The starting design is a 122-residue nanobody with no settled place on its target: the modelling cannot say with confidence how the two sit together. That target is the flagellar protein FliT from the Stutzerimonas stutzeri group. Every structure and binding outcome here comes from computed models of the complex, with nothing measured in the lab.

Target sequence: MAYRVFGEKMSLKKQAFAALAQKLRGALNAGEWDAVSSLDHECGTLVASLSDEDATDAGLRAEIDAMATLYEELQLTGRAERERLAAELTRLNQAKQVSRAYGSLG

Starting nanobody: EVQLVESGGGLVQPGGSLRLSCAASGFRLGLYSSGWFRQAPGQEREFVAWISLLGSSTYYSDSAKGRFTISRDNAKNTVYLQMNSLKPEDTGVYFCAKAPVGSSYPTGGLSWGQGTQVTVSS

Co-folded model of the target and the binder:
Amino acid sequence: MAYRVFGEKMSLKKQAFAALAQKLRGALNAGEWDAVSSLDHECGTLVASLSDEDATDAGLRAEIDAMATLYEELQLTGRAERERLAAELTRLNQAKQVSRAYGSLG
Amino acid sequence: EVQLVESGGGLVQPGGSLRLSCAASGFRLGLYSSGWFRQAPGQEREFVAWISLLGSSTYYSDSAKGRFTISRDNAKNTVYLQMNSLKPEDTGVYFCAKAPVGSSYPTGGLSWGQGTQVTVSS
């Protein structure tokens, strides 16, 4: 563990990205889409906090690249899940429309 | 769903200005390098401007230098192209693009928007 006070601020941004990536990975693996949505908001806030000074930190750039890779996986997995749910809702709506038509006639 | 949607194009007289916007949805644009290309009728797409992953570096084509400025607003998930001193040869469809993970400049595999028309004529 580094106990140098000077390095703690840069370490905190790296730790924040790493912690967020771990949480996003966990939520993705568990299929917890409400959690993914909340963590995406946190990611947006963290990305918005980046500055020109951050551009010189190779370790932070590596964490950002890892997060971007995770985001591509999240978008692909999330698209598949949204498509599955949309198909299920379509089937339920079709069954409901048929039931309503027959129920109305008798 | 991953999307890049350009807006802000239009008809403008020579010497005029336009500000193009590219709004990203389904992903965080600030995690990628991104920029603008353009295509005139019958021509290949040509590079216009590019902004690095963290925004520390910007790059411009010779024709854009001094007249165009790329910027990114990570909170709005949007990259912009401010175009000043527009000329008829700037006419074309302007496309937003993002690079794959880890790329500071496009080497291939770009993701593209649908484009916005810019027409400069008197």
């Amino acid at each position: 563990m580094a106990y140098r006070v000077f390095g703690e601020k840069m370490s905190l941004k790296k730790q924040a990205f790493a912690a967020l990536a771990q949480k996003l990975r966990g939520a993705l693996n568990a299929g917890e889409w409400d959690a993914v949505s909340s963590l995406d908001h946190e990611c947006g806030t963290l990305v918005a906090s980046l500055s020109d000074e951050d551009a010189t930190d190779a370790g932070l750039r590596a964490e950002i690249d890892a997060m971007a890779t995770l985001y591509e996986e999240l978008q692909l997995t999330g698209r598949a899940e949204r498509e599955r749910l949309a198909a299920e809702l379509t089937r339920l709506n079709q069954a409901k429309q048929v039931s309503r038509a027959y129920g109305s006639l008798g | 769903e991953v999307q890049l949607v350009e807006s802000g194009g239009g008809l403008v007289q020579p010497g005029g200005s336009l500000r193009l916007s590219c709004a990203a949805s389904g992903f965080r644009l600030g995690l990628y390098s991104s920029g603008w290309f353009r295509q005139a009728p019958g021509q290949e797409r040509e590079f216009v401007a590019w902004i690095s992953l963290l925004g520390s570096s910007t790059y411009y084509s010779d024709s854009a230098k001094g007249r165009f400025t790329i910027s990114r607003d990570n909170a709005k998930n949007t990259v912009y192209l401010q175009m000043n001193s527009l000329k008829p040869e700037d006419t074309g469809v302007y496309f937003c693009a993002k690079a794959p993970v880890g790329s500071s400049y496009p080497t291939g595999g770009l993701s593209w928007g649908q484009g916005t028309q810019v027409t400069v004529s008197s």

Residues are numbered sequentially along each chain, not by an antibody scheme. The mutations fall in the nanobody's three binding loops, CDR1, CDR2 and CDR3. Each mutant is built from, and compared with, the current lead, meaning the best design up to that point.

## Mutant 1: Leu53

With alanine in place of Leu53, the nanobody likely ranks below the starting design as a binder. The mutation trims a branched, hydrophobic CDR2 side chain to a methyl group. Neither version docks convincingly, so the drop cannot be traced to a lost contact.

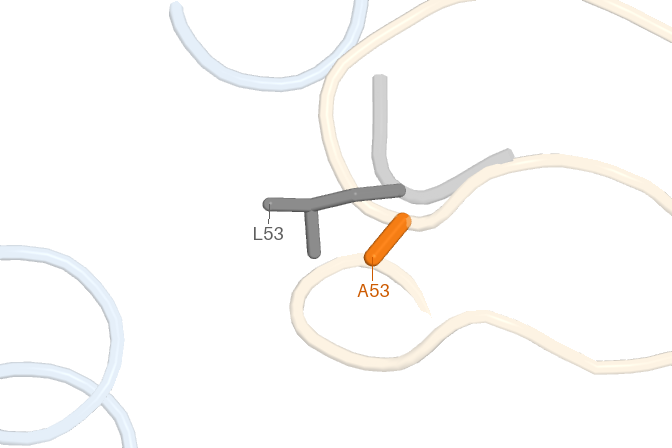
Alanine (orange) in place of Leu53 (gray), with the old binder overlaid on the new pose; target residues, blue in these close-ups, are too distant to appear. Dashes in these pictures mark polar contacts in a single prediction; the text goes by what most predictions agree on, which may be fewer bonds.

## Mutant 2: Gly26, Tyr32 and Ser56

Putting methionine in place of Gly26, arginine in place of Tyr32 and threonine in place of Ser56 weakens predicted affinity. CDR1 gives up a flexible glycine and trades an aromatic ring for a positive charge, while CDR2 gains a methyl group. The placement stays uncertain, and no single mutation can take the blame.

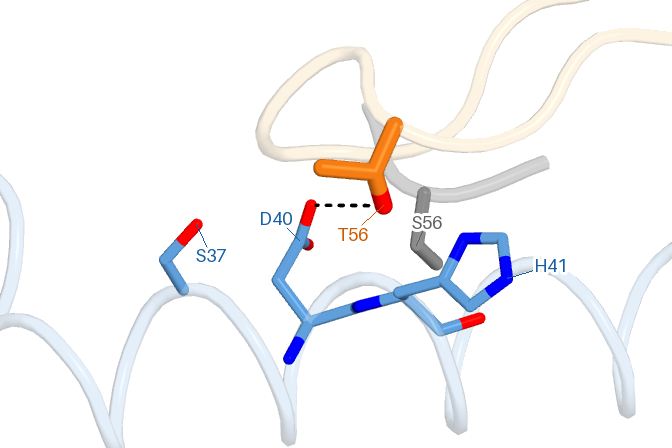
Threonine in place of Ser56 near target Ser37, Asp40 and His41, with the old binder overlaid on the new pose.

## Mutant 3: Arg28

For valine in place of Arg28, the binding prediction is unfavorable. A long, positively charged side chain in CDR1 becomes short and hydrophobic, and the nanobody still finds no definite site on FliT.

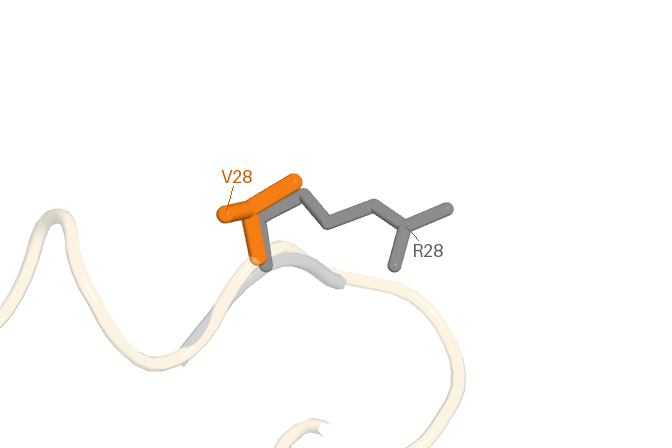
Valine in place of Arg28, with the old binder overlaid on the new pose and no target residue in range.

## Mutant 4: Phe27, Leu31 and Gly102

The combined effect of aspartate in place of Phe27, lysine in place of Leu31 and serine in place of Gly102 is predicted to be detrimental. Two hydrophobic CDR1 residues become charged, and CDR3 loses some backbone freedom. The complex is unreliable both before and after, so contacts offer no explanation.

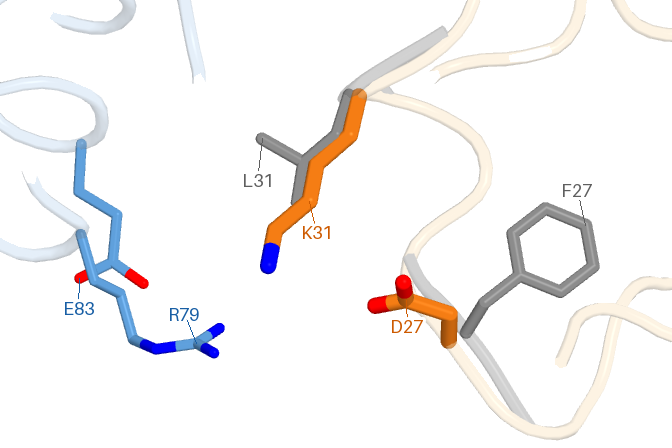
Lysine in place of Leu31 and aspartate in place of Phe27 near target Arg79 and Glu83, with the old binder overlaid on the new pose.

## Mutant 5: Lys98

The outcome of glycine in place of Lys98 is a modelled loss of binding. This removes a whole side chain, charge included, from the base of CDR3. Glycine can loosen a loop, but the models are too uncertain to show whether that matters here.

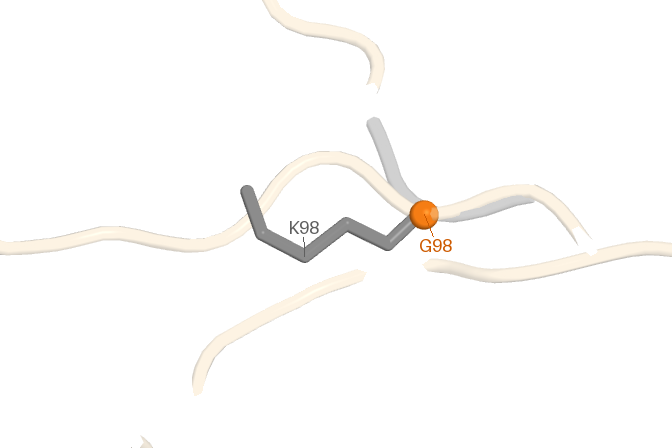
Glycine in place of Lys98, with the old binder overlaid on the new pose and no target residue nearby.

## Mutant 6: Arg28

The mutant with threonine in place of Arg28 is judged a worse binder than the current lead in the models. Threonine resembles valine in shape but carries a hydroxyl. Neither of these small, branched residues gives the nanobody a clear docking position.

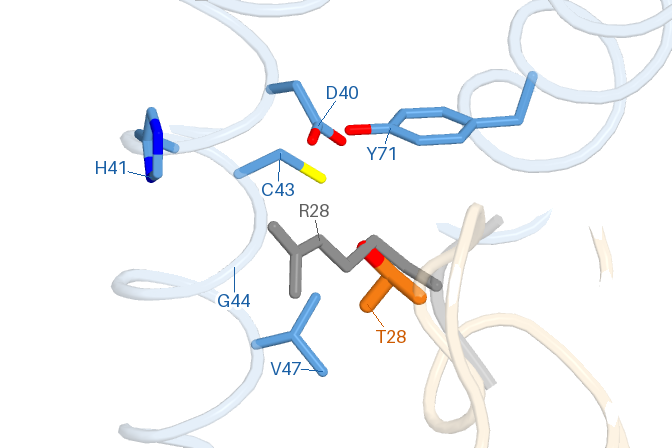
Threonine in place of Arg28, with target Asp40, His41, Cys43, Gly44, Val47 and Tyr71.

## Mutant 7: Lys98

With asparagine in place of Lys98, the nanobody is expected to rank below the current lead. Its placement remains unresolved. Since both asparagine and glycine fall short, lysine's charge or reach may be useful here.

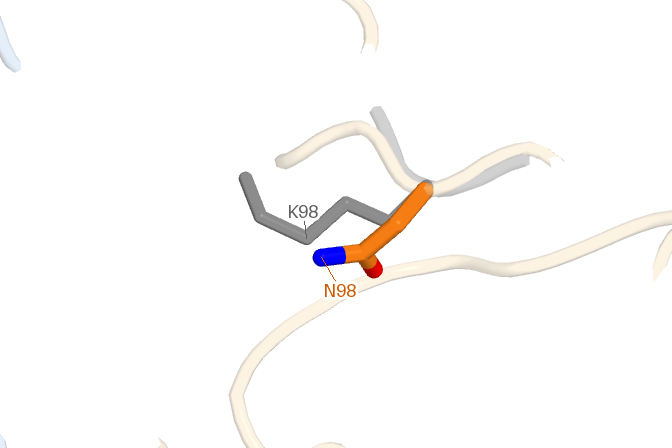
Asparagine in place of Lys98, with the old binder overlaid on the new pose and no target residue close enough to draw.

## Mutant 8: Gly30

Leucine in place of Gly30 lowers predicted affinity. It adds bulk to CDR1 and restricts a backbone that glycine leaves free to turn. Either could be costly, though there are no dependable contacts to tell us.

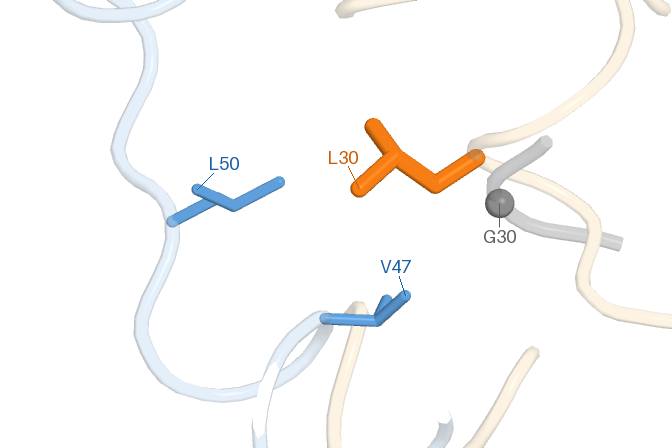
Leucine in place of Gly30, with target Val47 and Leu50.

## Mutant 9: Val101

Histidine in place of Val101 comes out as unfavorable for modelled binding. A small hydrophobic residue in CDR3 becomes a larger polar ring, and how the nanobody meets FliT is still unclear.

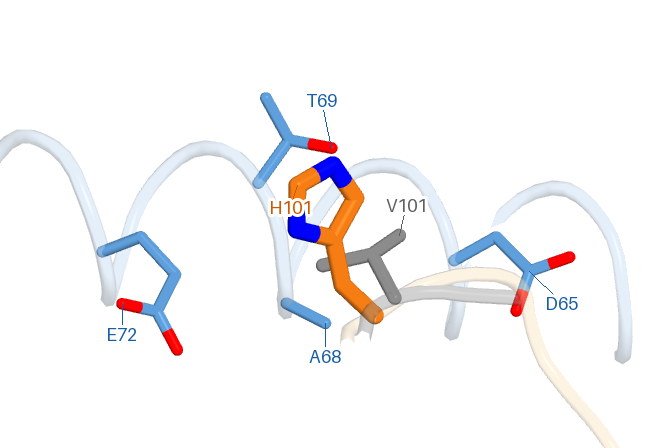
Histidine in place of Val101, with target Asp65, Ala68, Thr69 and Glu72.

## Mutant 10: Val101

The computed effect of threonine in place of Val101 is detrimental. This swap keeps valine's shape and exchanges a methyl for a hydroxyl. Taken with histidine, it suggests that polarity is unwelcome here, although no trustworthy structure backs that up. The starting design remains the current lead.

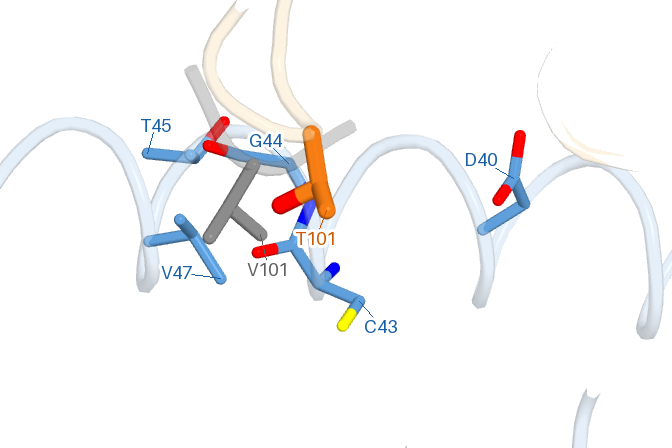
Threonine in place of Val101 near target Asp40, Cys43, Gly44, Thr45 and Val47, with the old binder overlaid on the new pose.

## Mutant 11: Arg28, Ala99 and Val101

The outcome of proline in place of Arg28, glycine in place of Ala99 and proline in place of Val101 is a predicted gain in binding. The previously unplaced nanobody now docks confidently against FliT's helices. Its Pro28 rests against target Val47 and Tyr71, and its Pro101 lies along target Ala68, Thr69 and Glu72. Gly99 makes no consistent contact with the target.

Proline restricts the backbone and offers a compact nonpolar surface, so the two prolines may help shape their loops to fit, with glycine allowing CDR3 to adjust. Because the mutations arrive together, their shares of the gain are unknown. All three carry forward in the new lead.

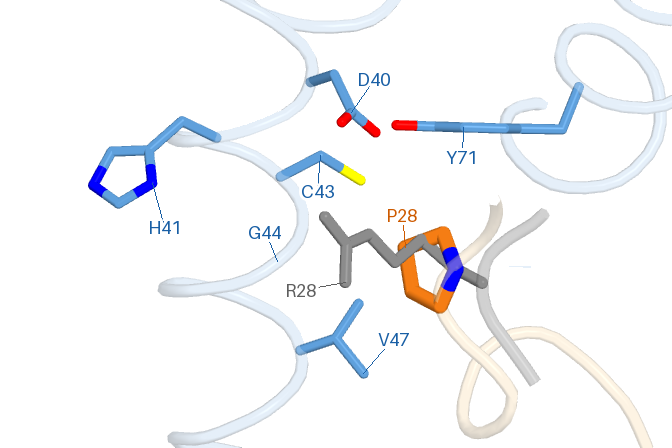
Proline in place of Arg28, with target Asp40, His41, Cys43, Gly44, Val47 and Tyr71.

## Mutant 12: Tyr32

Set against the current lead, the mutant with arginine in place of Tyr32 is predicted to bind far worse. In the lead, Tyr32 leans on target Ala68 and hydrogen bonds both to that residue's backbone and to target Glu72. With arginine, the whole docking becomes uncertain again. A positive charge might look attractive beside a glutamate, but the flexible arginine apparently cannot stand in for a rigid ring with a well-placed hydroxyl. Tyr32 stays.

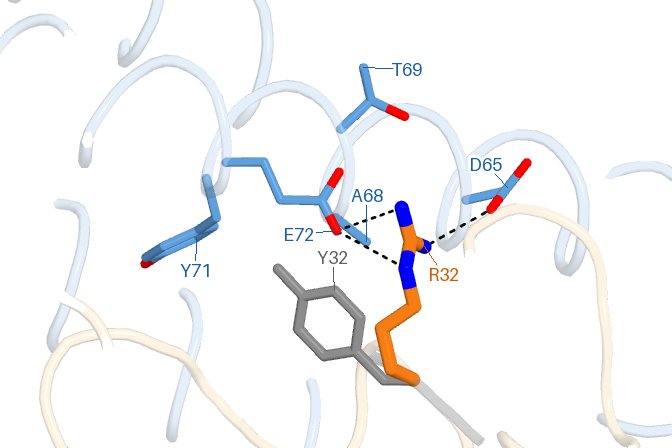
Arginine in place of Tyr32, with target Asp65, Ala68, Thr69, Tyr71 and Glu72.

## Mutant 13: Pro28

With histidine in place of Pro28, the nanobody is predicted to rank far above the current lead as a binder. Histidine keeps proline's contacts with target Val47 and Tyr71 and extends to Cys43 and Gly44. It also forms hydrogen bonds to the target backbone at Asp40 and Gly44, and to the side chains of Asp40 and Tyr71.

Histidine's ring nitrogens can donate or accept hydrogen bonds, which probably suits a site where nonpolar surface is mixed with oxygen atoms. The nanobody's Phe27 loses its contact with target Tyr71, evidently an affordable price. His28 joins the lead.

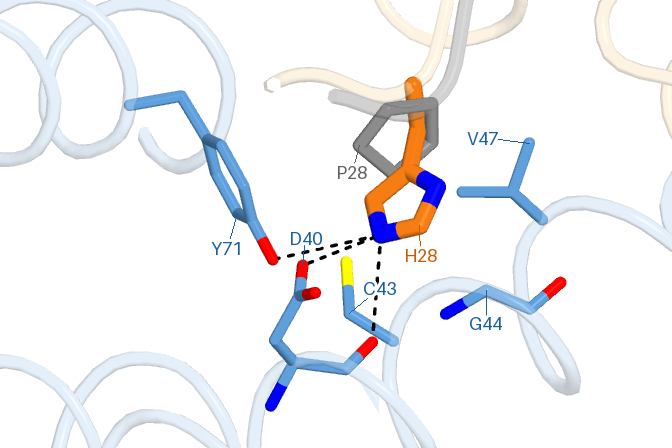
Histidine in place of Pro28, with target Asp40, Cys43, Gly44, Val47 and Tyr71.

## Mutant 14: Leu54

Isoleucine in place of Leu54 improves predicted affinity. The leucine, in CDR2, touches target Leu50, Asp54 and Ala55. Isoleucine leaves Leu50, keeps the other two and reaches target Arg61 and Ile64.

Other nanobody residues adjust as well. Ser56 gains a hydrogen bond to target Asp52, and the Gly102 backbone gains one to target Arg61, while Leu53 loses touch with target Ile64. Leucine and isoleucine are the same size but branch at different points, so the gain probably reflects a better fit and the hydrogen bonds that come with it. Ile54 is carried forward.

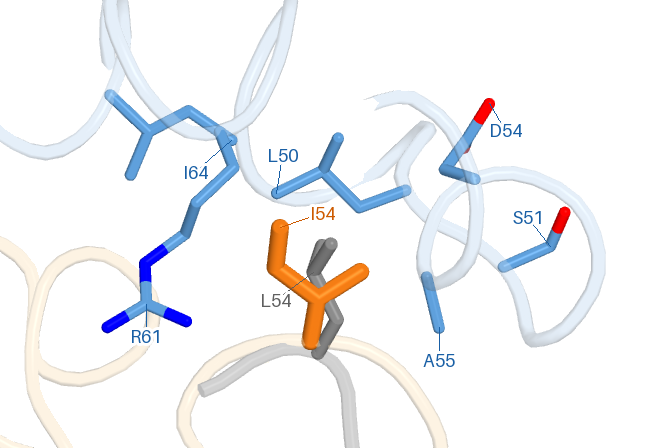
Isoleucine in place of Leu54, with target Leu50, Ser51, Asp54, Ala55, Arg61 and Ile64.

## Mutant 15: His28, Tyr32 and Leu53

For phenylalanine in place of both His28 and Tyr32, together with isoleucine in place of Leu53, the binding prediction is unfavorable. Both new rings occupy roughly the old sites, but neither has a polar group. Position 28 loses its hydrogen bonds to target Asp40, Gly44 and Tyr71, and position 32 loses those to target Ala68 and Glu72.

Where Leu53 presses against target Arg61, Ile53 only grazes Arg61, Ile64 and Asp65. The nanobody's framework residue Asn74 also drops its hydrogen bond to the backbone of target Val47. Lost polar contacts are a plausible cause, though the three mutations cannot be separated here. None is kept.

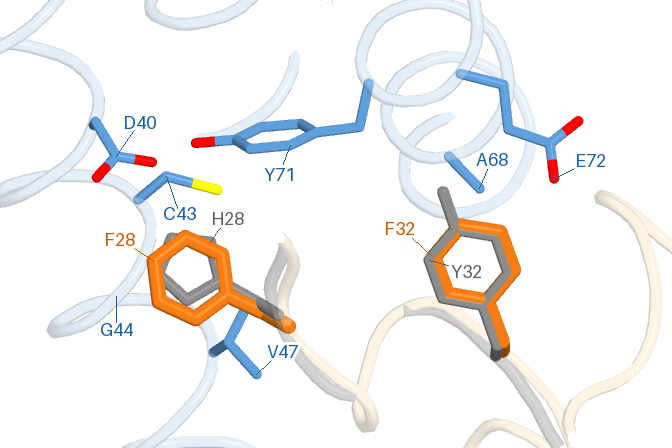
Phenylalanine in place of His28 and Tyr32, with target Asp40, Cys43, Gly44, Val47, Ala68, Tyr71 and Glu72.

## Mutant 16: His28

The modelled effect of phenylalanine in place of His28, on its own, is strongly detrimental. The ring still sits against target Asp40, Cys43, Gly44, Val47 and Tyr71, but histidine's hydrogen bonds are gone. Filling this site appears to be only part of the job.

Elsewhere, the nanobody's Glu1 loses its salt bridge to target Arg82, and its Ser56 and Asn74 lose hydrogen bonds to target Asp52 and Val47, respectively. A new bond from the nanobody's Gly26 backbone to target Gln75 does not compensate. The drop is larger than in the preceding triple mutant, a sign that effects need not add up simply. His28 stays.

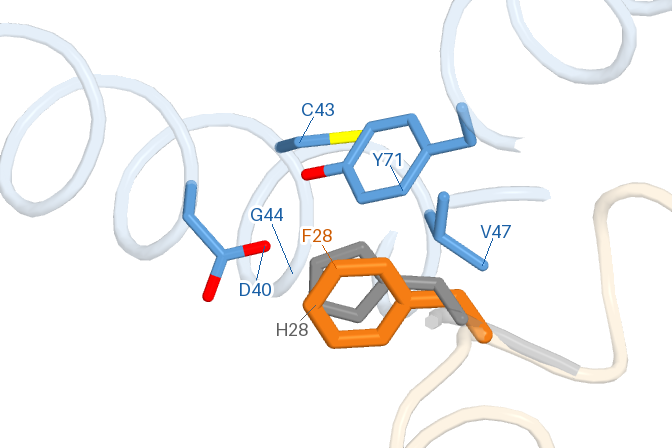
Phenylalanine in place of His28, with target Asp40, Cys43, Gly44, Val47 and Tyr71.

## Mutant 17: Gly109

The outcome of tyrosine in place of Gly109 is a large loss of predicted binding. This CDR3 glycine has no persistent contact with FliT, yet the mutant can no longer be placed reliably. Direct contacts do not explain it, though a bulky ring might disturb the loop's shape. The lead keeps its glycine.

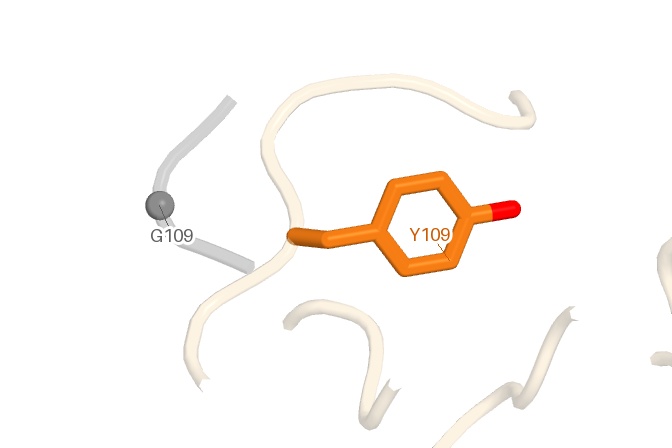
Tyrosine in place of Gly109, with the mutant overlaid on the earlier design's pose and no target residue nearby.

## Mutant 18: Ser104

The mutant with aspartate in place of Ser104 is judged about equivalent to the current lead in computed binding. The CDR3 serine's hydrogen bond to target Arg61 becomes a salt bridge, while the bridge between the nanobody's Glu1 and target Arg82 disappears. The changes may offset each other, or the charge may add little over serine's hydroxyl. Ser104 is retained.

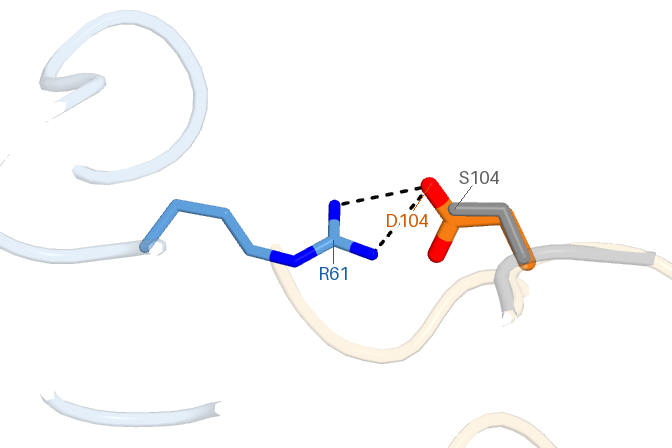
Aspartate in place of Ser104, with target Arg61.

## Mutant 19: His28, Ser57 and Gly109

With phenylalanine in place of His28, glutamate in place of Ser57 and tyrosine in place of Gly109, the nanobody is expected to rank far below the current lead. Phe28 again fills its site without hydrogen bonding, and the nanobody's Asn74 again loses its bond to target Val47. Positions 57 and 109 have no lasting target contact before or after.

Phe28 and Tyr109 are each very costly alone, so either could contribute, while the role of Glu57 is unknown. This mutant does dock, which shows that Tyr109 does not always prevent a defined placement. None of the three is kept.

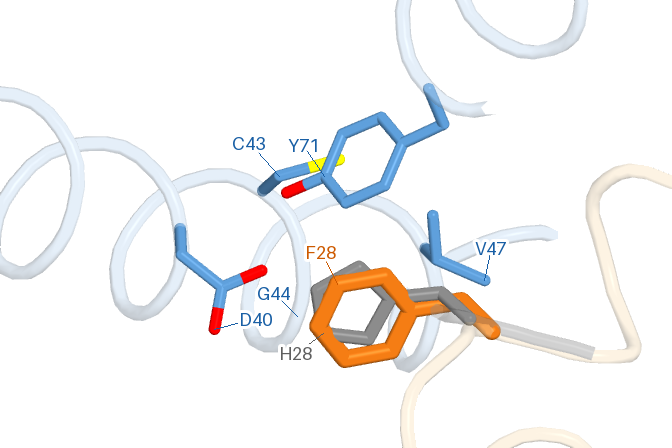
Phenylalanine in place of His28 in the triple mutant, with target Asp40, Cys43, Gly44, Val47 and Tyr71.

## The final design

The best design overall is mutant 14, with histidine in place of Arg28, isoleucine in place of Leu54, glycine in place of Ala99 and proline in place of Val101. It is predicted to bind far better than the starting nanobody, and its interface is modelled with confidence.

Final sequence: EVQLVESGGGLVQPGGSLRLSCAASGFHLGLYSSGWFRQAPGQEREFVAWISLIGSSTYYSDSAKGRFTISRDNAKNTVYLQMNSLKPEDTGVYFCAKGPPGSSYPTGGLSWGQGTQVTVSS

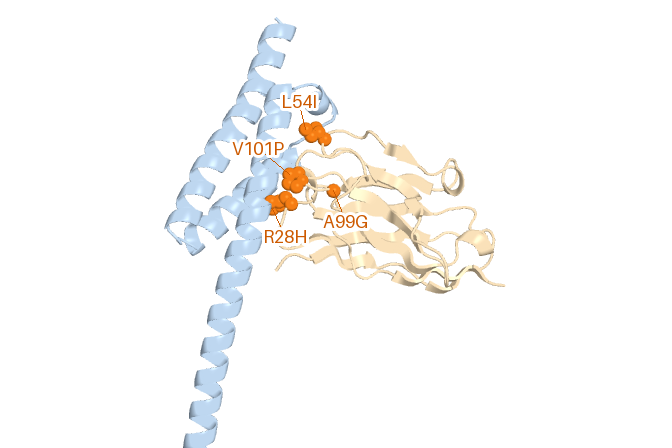
The final complex, with FliT in pale blue, the nanobody in pale orange and the side chains that differ from the start as orange spheres.

## What FliT wants from a binder

The predictions favor a binder that covers a mostly helical surface of FliT with side chains that both fit closely and hydrogen bond. In CDR1, that means histidine at 28, facing target Asp40, Gly44 and Tyr71, and tyrosine at 32, facing target Ala68 and Glu72. Between them, the nanobody's Leu31 supplies hydrophobic contact with target Val47, Met67, Ala68 and Tyr71.

In CDR2, the models prefer isoleucine to leucine at 54, reaching target Arg61 and Ile64, with Ser56 bonding to target Asp52. In CDR3, they favor the compact Pro101 and flexible Gly99, though these are only tested as part of a group. The nanobody's Lys98 pairs with target Glu72, while its Gly102 backbone and either serine or aspartate at 104 engage target Arg61. The framework takes part too, with Glu1, Val2 and Asn74 meeting target Arg82, Gln75 and Val47, respectively.

The predictions argue most strongly against phenylalanine at nanobody position 28, arginine at 32 and tyrosine at 109. They favor keeping the polar groups on the CDR1 rings and leaving Gly109 alone, even though it has no regular partner on the target.